Mutating an antibody Fv against Deinococcus DnaA

The target is the chromosomal replication initiator protein DnaA from Deinococcus, possibly a single domain of it: MTAQHDEPSALRALWEALPSVEARAGCPLTLSAQLRPGGTITAEVIMPDAHYSFDRAMTISAALQDAVRPFGVDLDVEVDSDMARPPFTQG

The starting Fv, with heavy (HC) and light (LC) chains each numbered sequentially: VH: QVQLVESGGGVVQPGRSLRLSCAASGFTFSSNYMHWVRQAPGKGLEWVAVMTSGGGSTDYVDSVKGRFTISRDNSKNTLYLQMNRLRAEDTAVYYCARENNNQKEYNGNRVPGTIDVWGQGTTVTVSS VL: DIQMTQSPSSLSASVGDRVTITCRASQGIFKFLGWYQQKPGKAPKRLIYAASNLESGVPSRFSGSGSGTEFTLTISSVQPEDFVTYYCLQELSRRGTFGGGTKVEIK

The predicted pose of the binder on its target:
Amino acid sequence: MTAQHDEPSALRALWEALPSVEARAGCPLTLSAQLRPGGTITAEVIMPDAHYSFDRAMTISAALQDAVRPFGVDLDVEVDSDMARPPFTQG
Amino acid sequence: QVQLVESGGGVVQPGRSLRLSCAASGFTFSSNYMHWVRQAPGKGLEWVAVMTSGGGSTDYVDSVKGRFTISRDNSKNTLYLQMNRLRAEDTAVYYCARENNNQKEYNGNRVPGTIDVWGQGTTVTVSS
Amino acid sequence: DIQMTQSPSSLSASVGDRVTITCRASQGIFKFLGWYQQKPGKAPKRLIYAASNLESGVPSRFSGSGSGTEFTLTISSVQPEDFVTYYCLQELSRRGTFGGGTKVEIK
Repeated sequence: MTAQHDEPSALRALWEALPSVEARAGCPLTLSAQLRPGGTITAEVIMPDAHYSFDRAMTISAALQDAVRPFGVDLDVEVDSDMARPPFTQG
Repeated sequence: QVQLVESGGGVVQPGRSLRLSCAASGFTFSSNYMHWVRQAPGKGLEWVAVMTSGGGSTDYVDSVKGRFTISRDNSKNTLYLQMNRLRAEDTAVYYCARENNNQKEYNGNRVPGTIDVWGQGTTVTVSS
Repeated sequence: DIQMTQSPSSLSASVGDRVTITCRASQGIFKFLGWYQQKPGKAPKRLIYAASNLESGVPSRFSGSGSGTEFTLTISSVQPEDFVTYYCLQELSRRGTFGGGTKVEIK
């Protein structure tokens, strides 16, 4: 009944979905998340370069979006390989 | 100061009902998931139930599902546990617990919330 | 769903000993495991969250490590006040599941 903006539930759903998304990807995934002012969750997913493809990135992104959708929170997902990203992003 | 105070415990016969209350103060109650955790005499901690911050969703340990109902009144900063059809194995100290839903690592990464504040507990004894 | 197996269930140590307590998860939970201390007759107190993040005010002799399914709480030099019971809690699922507990006893 509360299809409204629910950032705590969205964040938990993101983390709870990761095991199944990792299993579908067939490789370990590293996820980090930030909550922006205004309530958008920004997620960075890193996967091993040997497993990376644009299609796999899109599949991972779609699965995470699906997990968060019921909570009315925008999710901005970026999926990259471990060879394409700097070690840290500072908020 | 962040504080949780449970009440409503007592001695009841099997098959009866009891309602526990947890009064919260010192934080924005409506922004936190809330939990009930119990501990039988001489035993370990057992998670019982959780309710989301707005009250829209719940989960229960299997042994109490269908018998216990977690609820909250955010306007009164109060969490409740309605316990029906009580059994001897429900005998325990019942703790109210707050989940920190704004939890971060030092590098700024958000992590899943977990229980960070506990009440002192209220004792429920179910005996003939 | 996620079961936590905590070991040992009890151990004996002398003041100054290094104490190690282990939790194993029935499935991968990344780094999402908390550690709690409980003194007799008191509510639990959080020591560590997300495997290794020390709660403010907790002595630095406490540390946590692990990821995936294997996690460890270490007390580098046990003090008299540390002879109490410890629990792990998996933090990934909102359906909380505690380990069975470890009672640390003075030898």

All structures and binding outcomes here came from prediction, and none was measured.

The predicted consequence of HC S53P with LC F30L was greatly weakened binding. HC Ser53 in CDR-H2 had made no consistent contact, while LC Phe30 in CDR-L1 had rested against target Leu18 and Pro19. The variant could not be placed reliably on the target. Proline restricts the backbone and may have distorted its loop, but the two effects could not be separated.

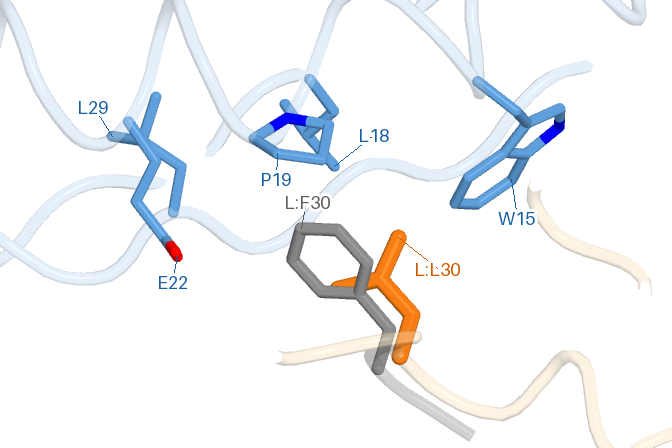
LC F30L overlaid on the parent pose near target Trp15, Leu18 and Pro19, with the old side chain gray, the new one orange and the target blue. Dashes in these pictures mark polar contacts in a single prediction; the text follows the consensus of the predictions, so the two can differ.

For HC R110E with LC L92G, the predicted binding outlook was negative. HC Arg110 in CDR-H3 had lain against target Leu11 and the Ala33 to Leu35 strand, pairing backbones with Ala33. LC Leu92 in CDR-L3 had covered target Trp15 and Glu16 while its backbone hydrogen-bonded to Arg12. No dependable pose emerged. Placing an acid beside nonpolar residues or stripping away the leucine side chain could each have been costly.

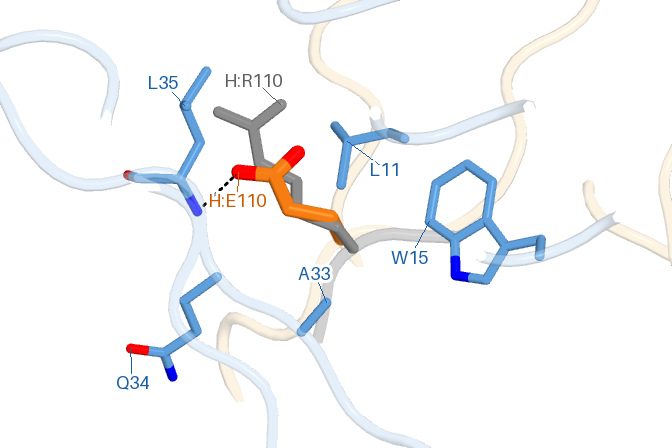
HC R110E beside target Leu11, Ala33, Gln34 and Leu35.

Taken together, HC R110S and LC F32L appeared to favor binding strongly in the prediction. HC Ser110 kept the target Leu11 contact and the backbone pairing with Ala33, and added a hydrogen bond to the Leu35 backbone. A small hydroxyl side chain plausibly suited the strand's exposed backbone better than a long charged one. In CDR-L1, LC Leu32 lay against target Trp15 as phenylalanine had. Neither mutation could claim the gain alone, and both entered the parent sequence.

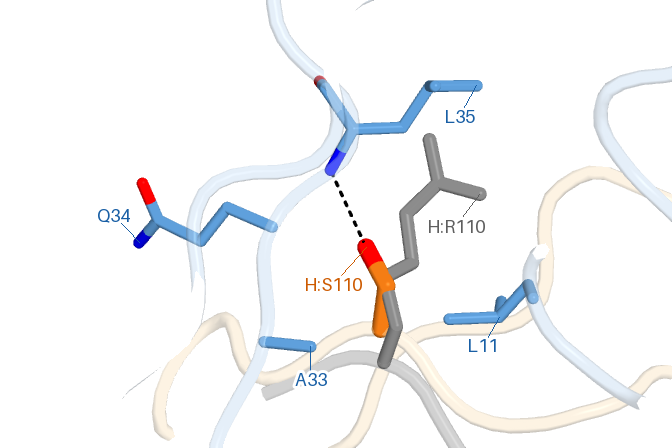
HC R110S beside target Leu11, Ala33, Gln34 and Leu35.

With HC S57L and HC P112E, the complex was predicted to form far less readily. HC Ser57 in CDR-H2 had no stable contact, but HC Pro112 in CDR-H3 had nestled against target Arg12 and Trp15. The model found no convincing arrangement. Glutamate might seem a match for that arginine, but it probably sacrificed proline's rigidity and nonpolar surface.

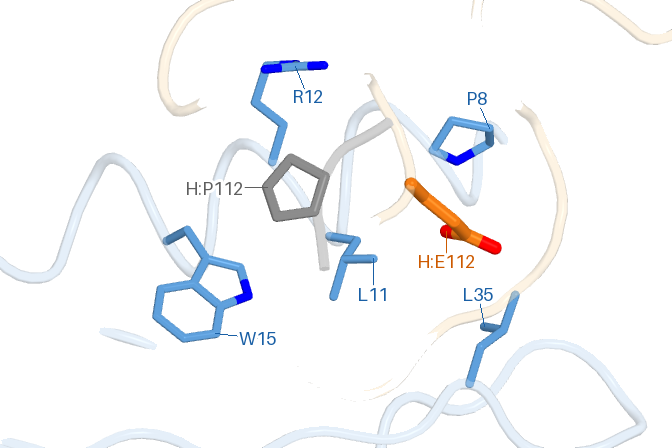
HC P112E overlaid on the parent pose near target Arg12 and Trp15.

The variant with HC N109L and HC G113I, both in CDR-H3, was classed as strongly affinity-reducing by prediction. HC Asn109 had touched target Ser32 and hydrogen-bonded to the Ala33 backbone, and the backbone of HC Gly113 had bonded to target Arg12. The pose became uncertain. Leucine lacks asparagine's polar amide, and isoleucine may have crowded a turn that needed glycine.

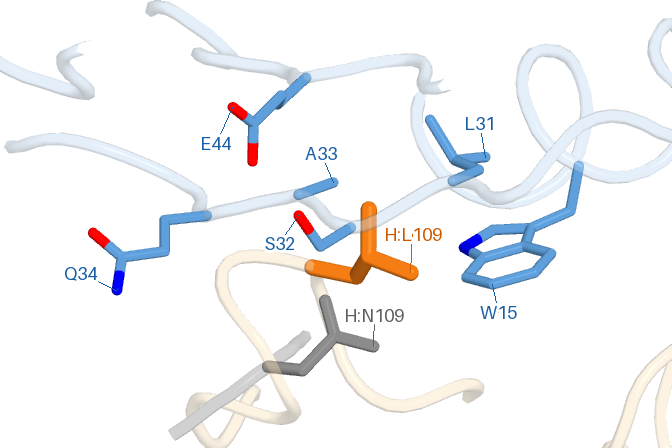
HC N109L overlaid on the parent pose near target Ser32 and Ala33.

HC G108N with HC S110D resulted in much weaker predicted binding. HC Gly108 in CDR-H3 had only grazed target Ala33 and Gln34, whereas HC Ser110 had been bonded to that strand. No reliable complex was obtained. As with the earlier glutamate, an acid at HC 110 may have sat poorly among target Leu11 and the backbone carbonyls.

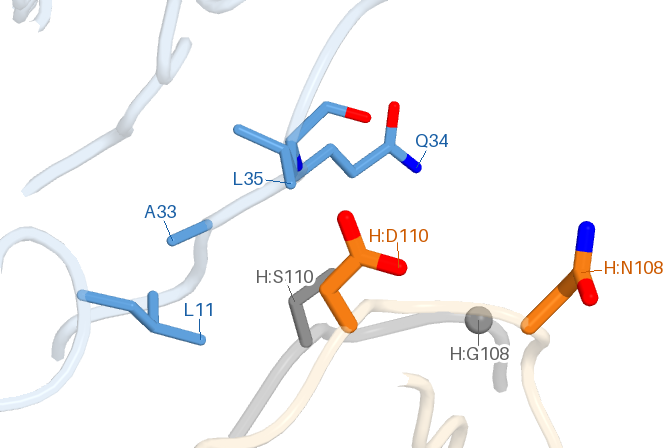
HC S110D and G108N overlaid on the parent pose near target Leu11 and Ala33 to Leu35.

For LC L32Y with LC R94Y, the computed outlook was strongly negative. LC Leu32 had contacted target Trp15, and LC Arg94 in CDR-L3 had lain along target Arg12. The variant lacked a trustworthy pose. Since phenylalanine had been accommodated at LC 32, any trouble there may have come from tyrosine's added hydroxyl.

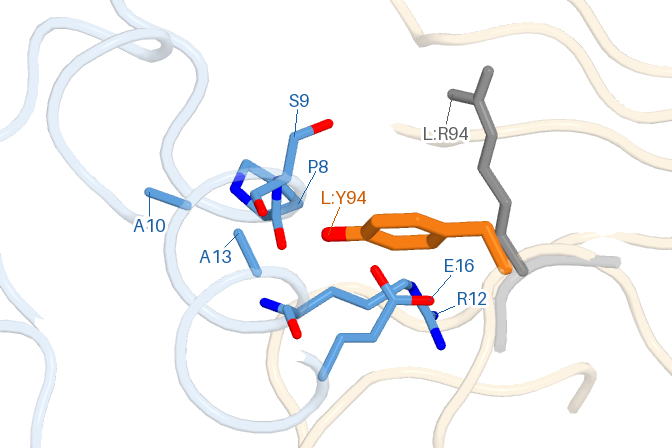
LC R94Y overlaid on the parent pose near target Arg12 and Glu16.

As a pair, HC P112L and LC S93H appeared to disfavor modelled binding heavily. LC Ser93 in CDR-L3 had merely brushed target Arg12 and Glu16, next to the HC Pro112 contacts with Arg12 and Trp15. Docking was inconclusive. Leucine preserved nonpolar character, so proline's shape may have mattered, although histidine could also have been too bulky.

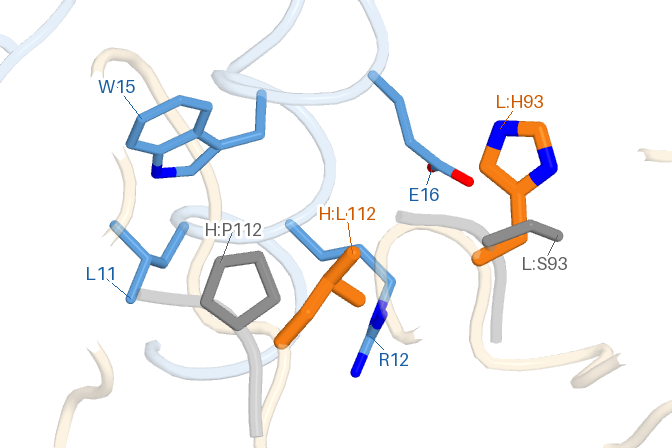
HC P112L and LC S93H overlaid on the parent pose near target Arg12, Trp15 and Glu16.

Given HC N101R and HC G113Y, the complex was expected to form much less readily. HC Asn101 in CDR-H3 had rested on target Pro8, and HC Gly113 had held target Arg12 through its backbone. No clear binding mode remained. Both replacements added bulk near the target helix, and the arginine may also have repelled Arg12.

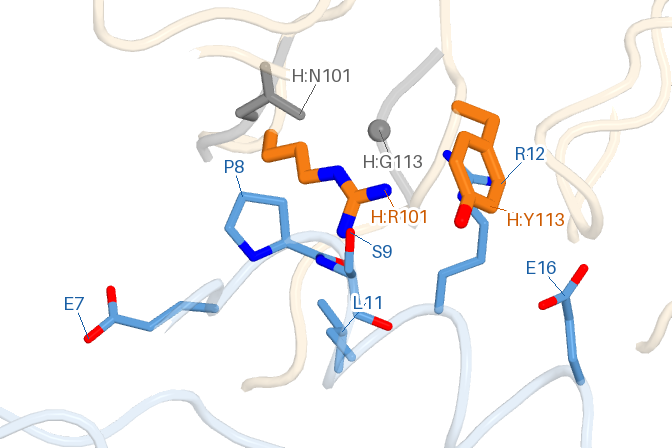
HC N101R and G113Y overlaid on the parent pose near target Pro8 and Arg12.

HC P112F with LC F30S earned a predicted classification of sharply affinity-reducing. In the parent sequence, LC Phe30 spanned target Trp15, Leu18, Pro19 and Glu22, and HC Pro112 met Trp15 and Arg12. The variant could not be positioned with confidence. Serine probably left a largely hydrophobic patch uncovered, while phenylalanine may have overfilled proline's place.

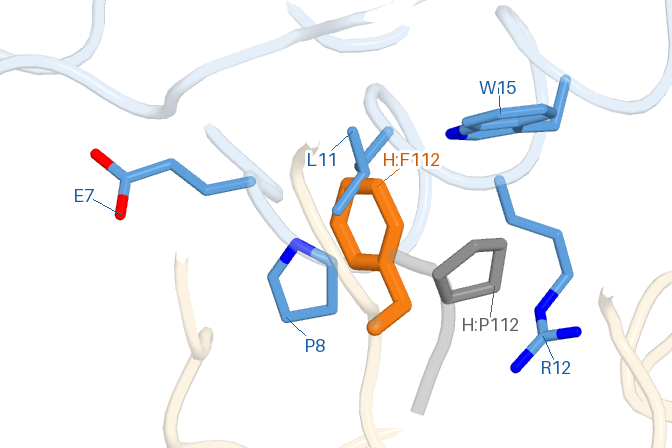
HC P112F overlaid on the parent pose near target Leu11, Arg12 and Trp15.

The computed consequence of LC L32Y with LC L92V was a large loss of binding. Both leucines had pressed against target Trp15, with LC Leu92 also reaching Glu16, and the new pose was unresolved. Valine is shorter and branches nearer the backbone, which may have spoiled the fit. Tyrosine at LC 32 had now fared poorly twice, though never alone.

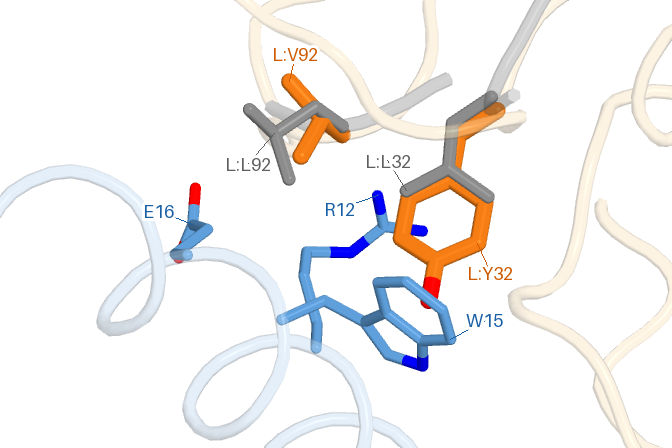
LC L92V and L32Y overlaid on the parent pose near target Arg12, Trp15 and Glu16.

The modelled outlook for HC Y33R with HC T52I was negative. HC Tyr33 in CDR-H1 had lain on target Pro8 and hydrogen-bonded to Asp6 and Ser9. Arginine lost these contacts and brought a positive charge close to target Arg12, a likely source of repulsion. The LC Arg94 contact with Arg12 also disappeared. In CDR-H2, HC Thr52 had skimmed target Asp6 and Ser9, and isoleucine only skimmed Ser9.

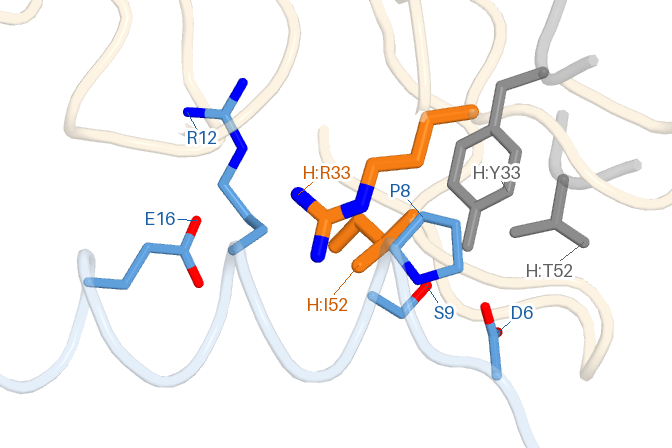
HC Y33R and T52I beside target Asp6, Pro8, Ser9 and Arg12.

In combination, HC N109M and LC L92K appeared to disfavor predicted binding strongly, and no credible pose was found. Methionine removed the HC Asn109 amide beside target Ser32 and Ala33. Lysine might have paired with target Glu16, but it also put a charge near Arg12 and likely covered Trp15 less well than leucine.

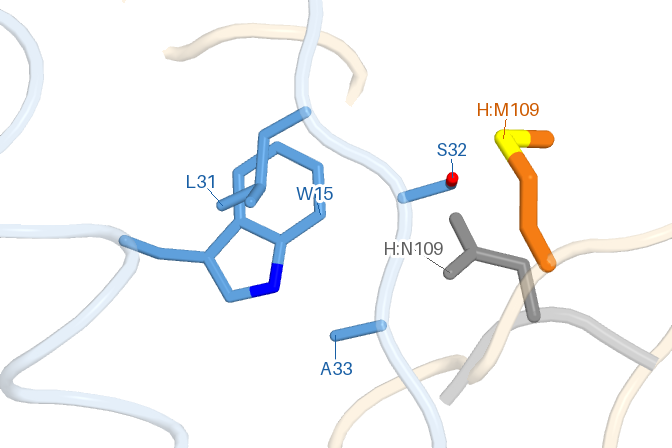
HC N109M overlaid on the parent pose near target Ser32 and Ala33.

With HC G108D and LC F30L, the complex was predicted to form more readily. HC Asp108 hydrogen-bonded to target Gln34, which glycine had hardly reached, plausibly because a carboxylate readily accepts a bond from an amide. LC Leu30 kept target Trp15, Leu18 and Pro19 but lost Glu22. HC Asn109, HC Val111 and LC Lys31 all gained contact with Trp15, suggesting that the loops had closed around it. Both mutations joined the parent sequence. F30L was thus tolerable here, so its earlier poor showing may have reflected HC S53P or the different background.

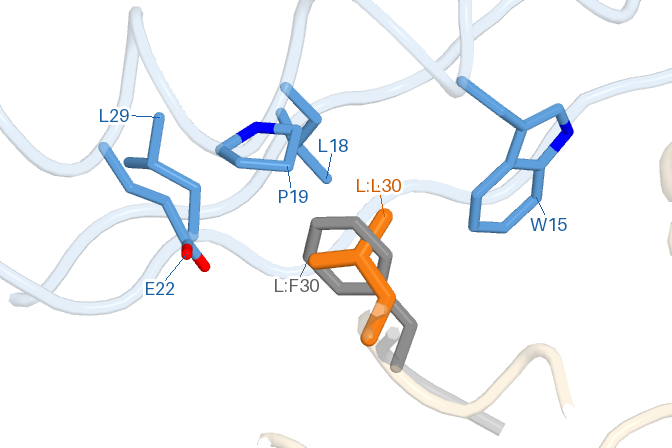
LC F30L beside target Trp15, Leu18, Pro19 and Glu22.

The HC P112A and LC K31R variant was classed as strongly affinity-reducing in the prediction. HC Pro112 and LC Lys31 in CDR-L1 had both bordered target Trp15, and no firm pose survived. Arginine retained lysine's charge, so suspicion fell more on losing the proline ring, though neither change was isolated.

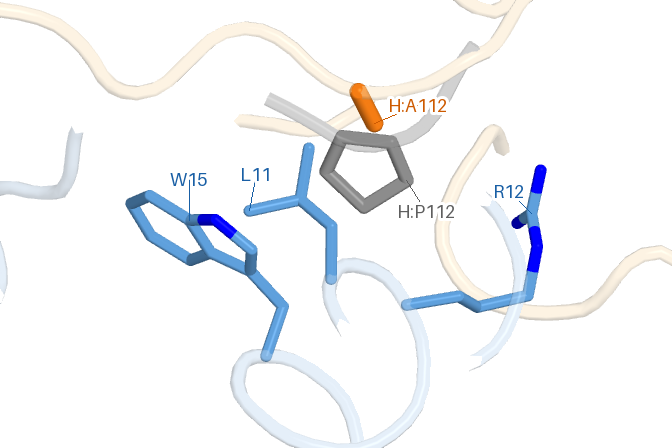
HC P112A overlaid on the parent pose near target Leu11, Arg12 and Trp15.

HC Y33L with LC L92I led to far weaker predicted binding, and the Fv moved to a different pose. HC Leu33, unable to reproduce tyrosine's hydrogen bonds to target Asp6 and Ser9, made no lasting contact. LC Ile92 left target Arg12, Trp15 and Glu16 and only grazed Phe88. Losing the hydroxyl, altering the branching, or both may have dislodged the Fv.

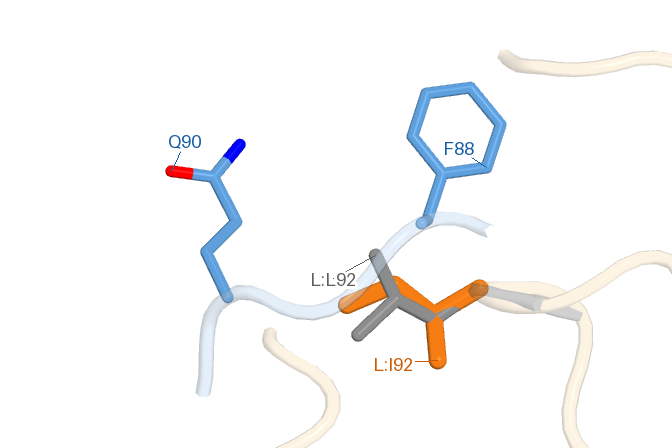
LC L92I near target Phe88 and Gln90, with the old binder overlaid on the new pose.

The best design carried HC G108D, HC R110S, LC F30L and LC F32L. It was predicted to bind far better than the start, with moderate confidence in the interface: VH: QVQLVESGGGVVQPGRSLRLSCAASGFTFSSNYMHWVRQAPGKGLEWVAVMTSGGGSTDYVDSVKGRFTISRDNSKNTLYLQMNRLRAEDTAVYYCARENNNQKEYNDNSVPGTIDVWGQGTTVTVSS VL: DIQMTQSPSSLSASVGDRVTITCRASQGILKLLGWYQQKPGKAPKRLIYAASNLESGVPSRFSGSGSGTEFTLTISSVQPEDFVTYYCLQELSRRGTFGGGTKVEIK

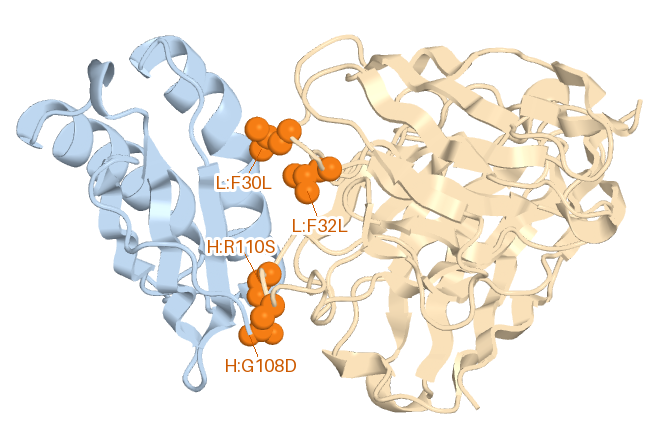
The final complex, with the target pale blue, the binder pale orange and the mutated side chains as orange spheres.

Overall, the predictions favored a binder that enclosed Trp15 on the target helix and paired with the neighboring strand. Around Trp15, they favored leucines at LC 30, 32 and 92 and proline at HC 112, supported by HC Val111 and LC Lys31. Along the strand, they favored short polar side chains: HC Asp108 for target Gln34, HC Asn109 for Ser32 and Ala33, and HC Ser110 for the Ala33 and Leu35 backbone. Target Arg12 was held by a salt bridge from HC Glu99, backbone bonds from HC Gly113, LC Glu91 and LC Leu92, and contact with LC Arg94. HC Tyr33 supplied a ring and a hydroxyl for target Asp6, Pro8 and Ser9, with HC Asn101 also on Pro8.

The predictions argued against replacing HC Tyr33, HC Pro112 or LC Leu92, even conservatively. They also disfavored bulk at HC 113, acids at HC 110, hydrophobic residues at HC 109, tyrosine at LC 32 and new positive charge near target Arg12. Because every variant carried two mutations, these single-position preferences remained inferences.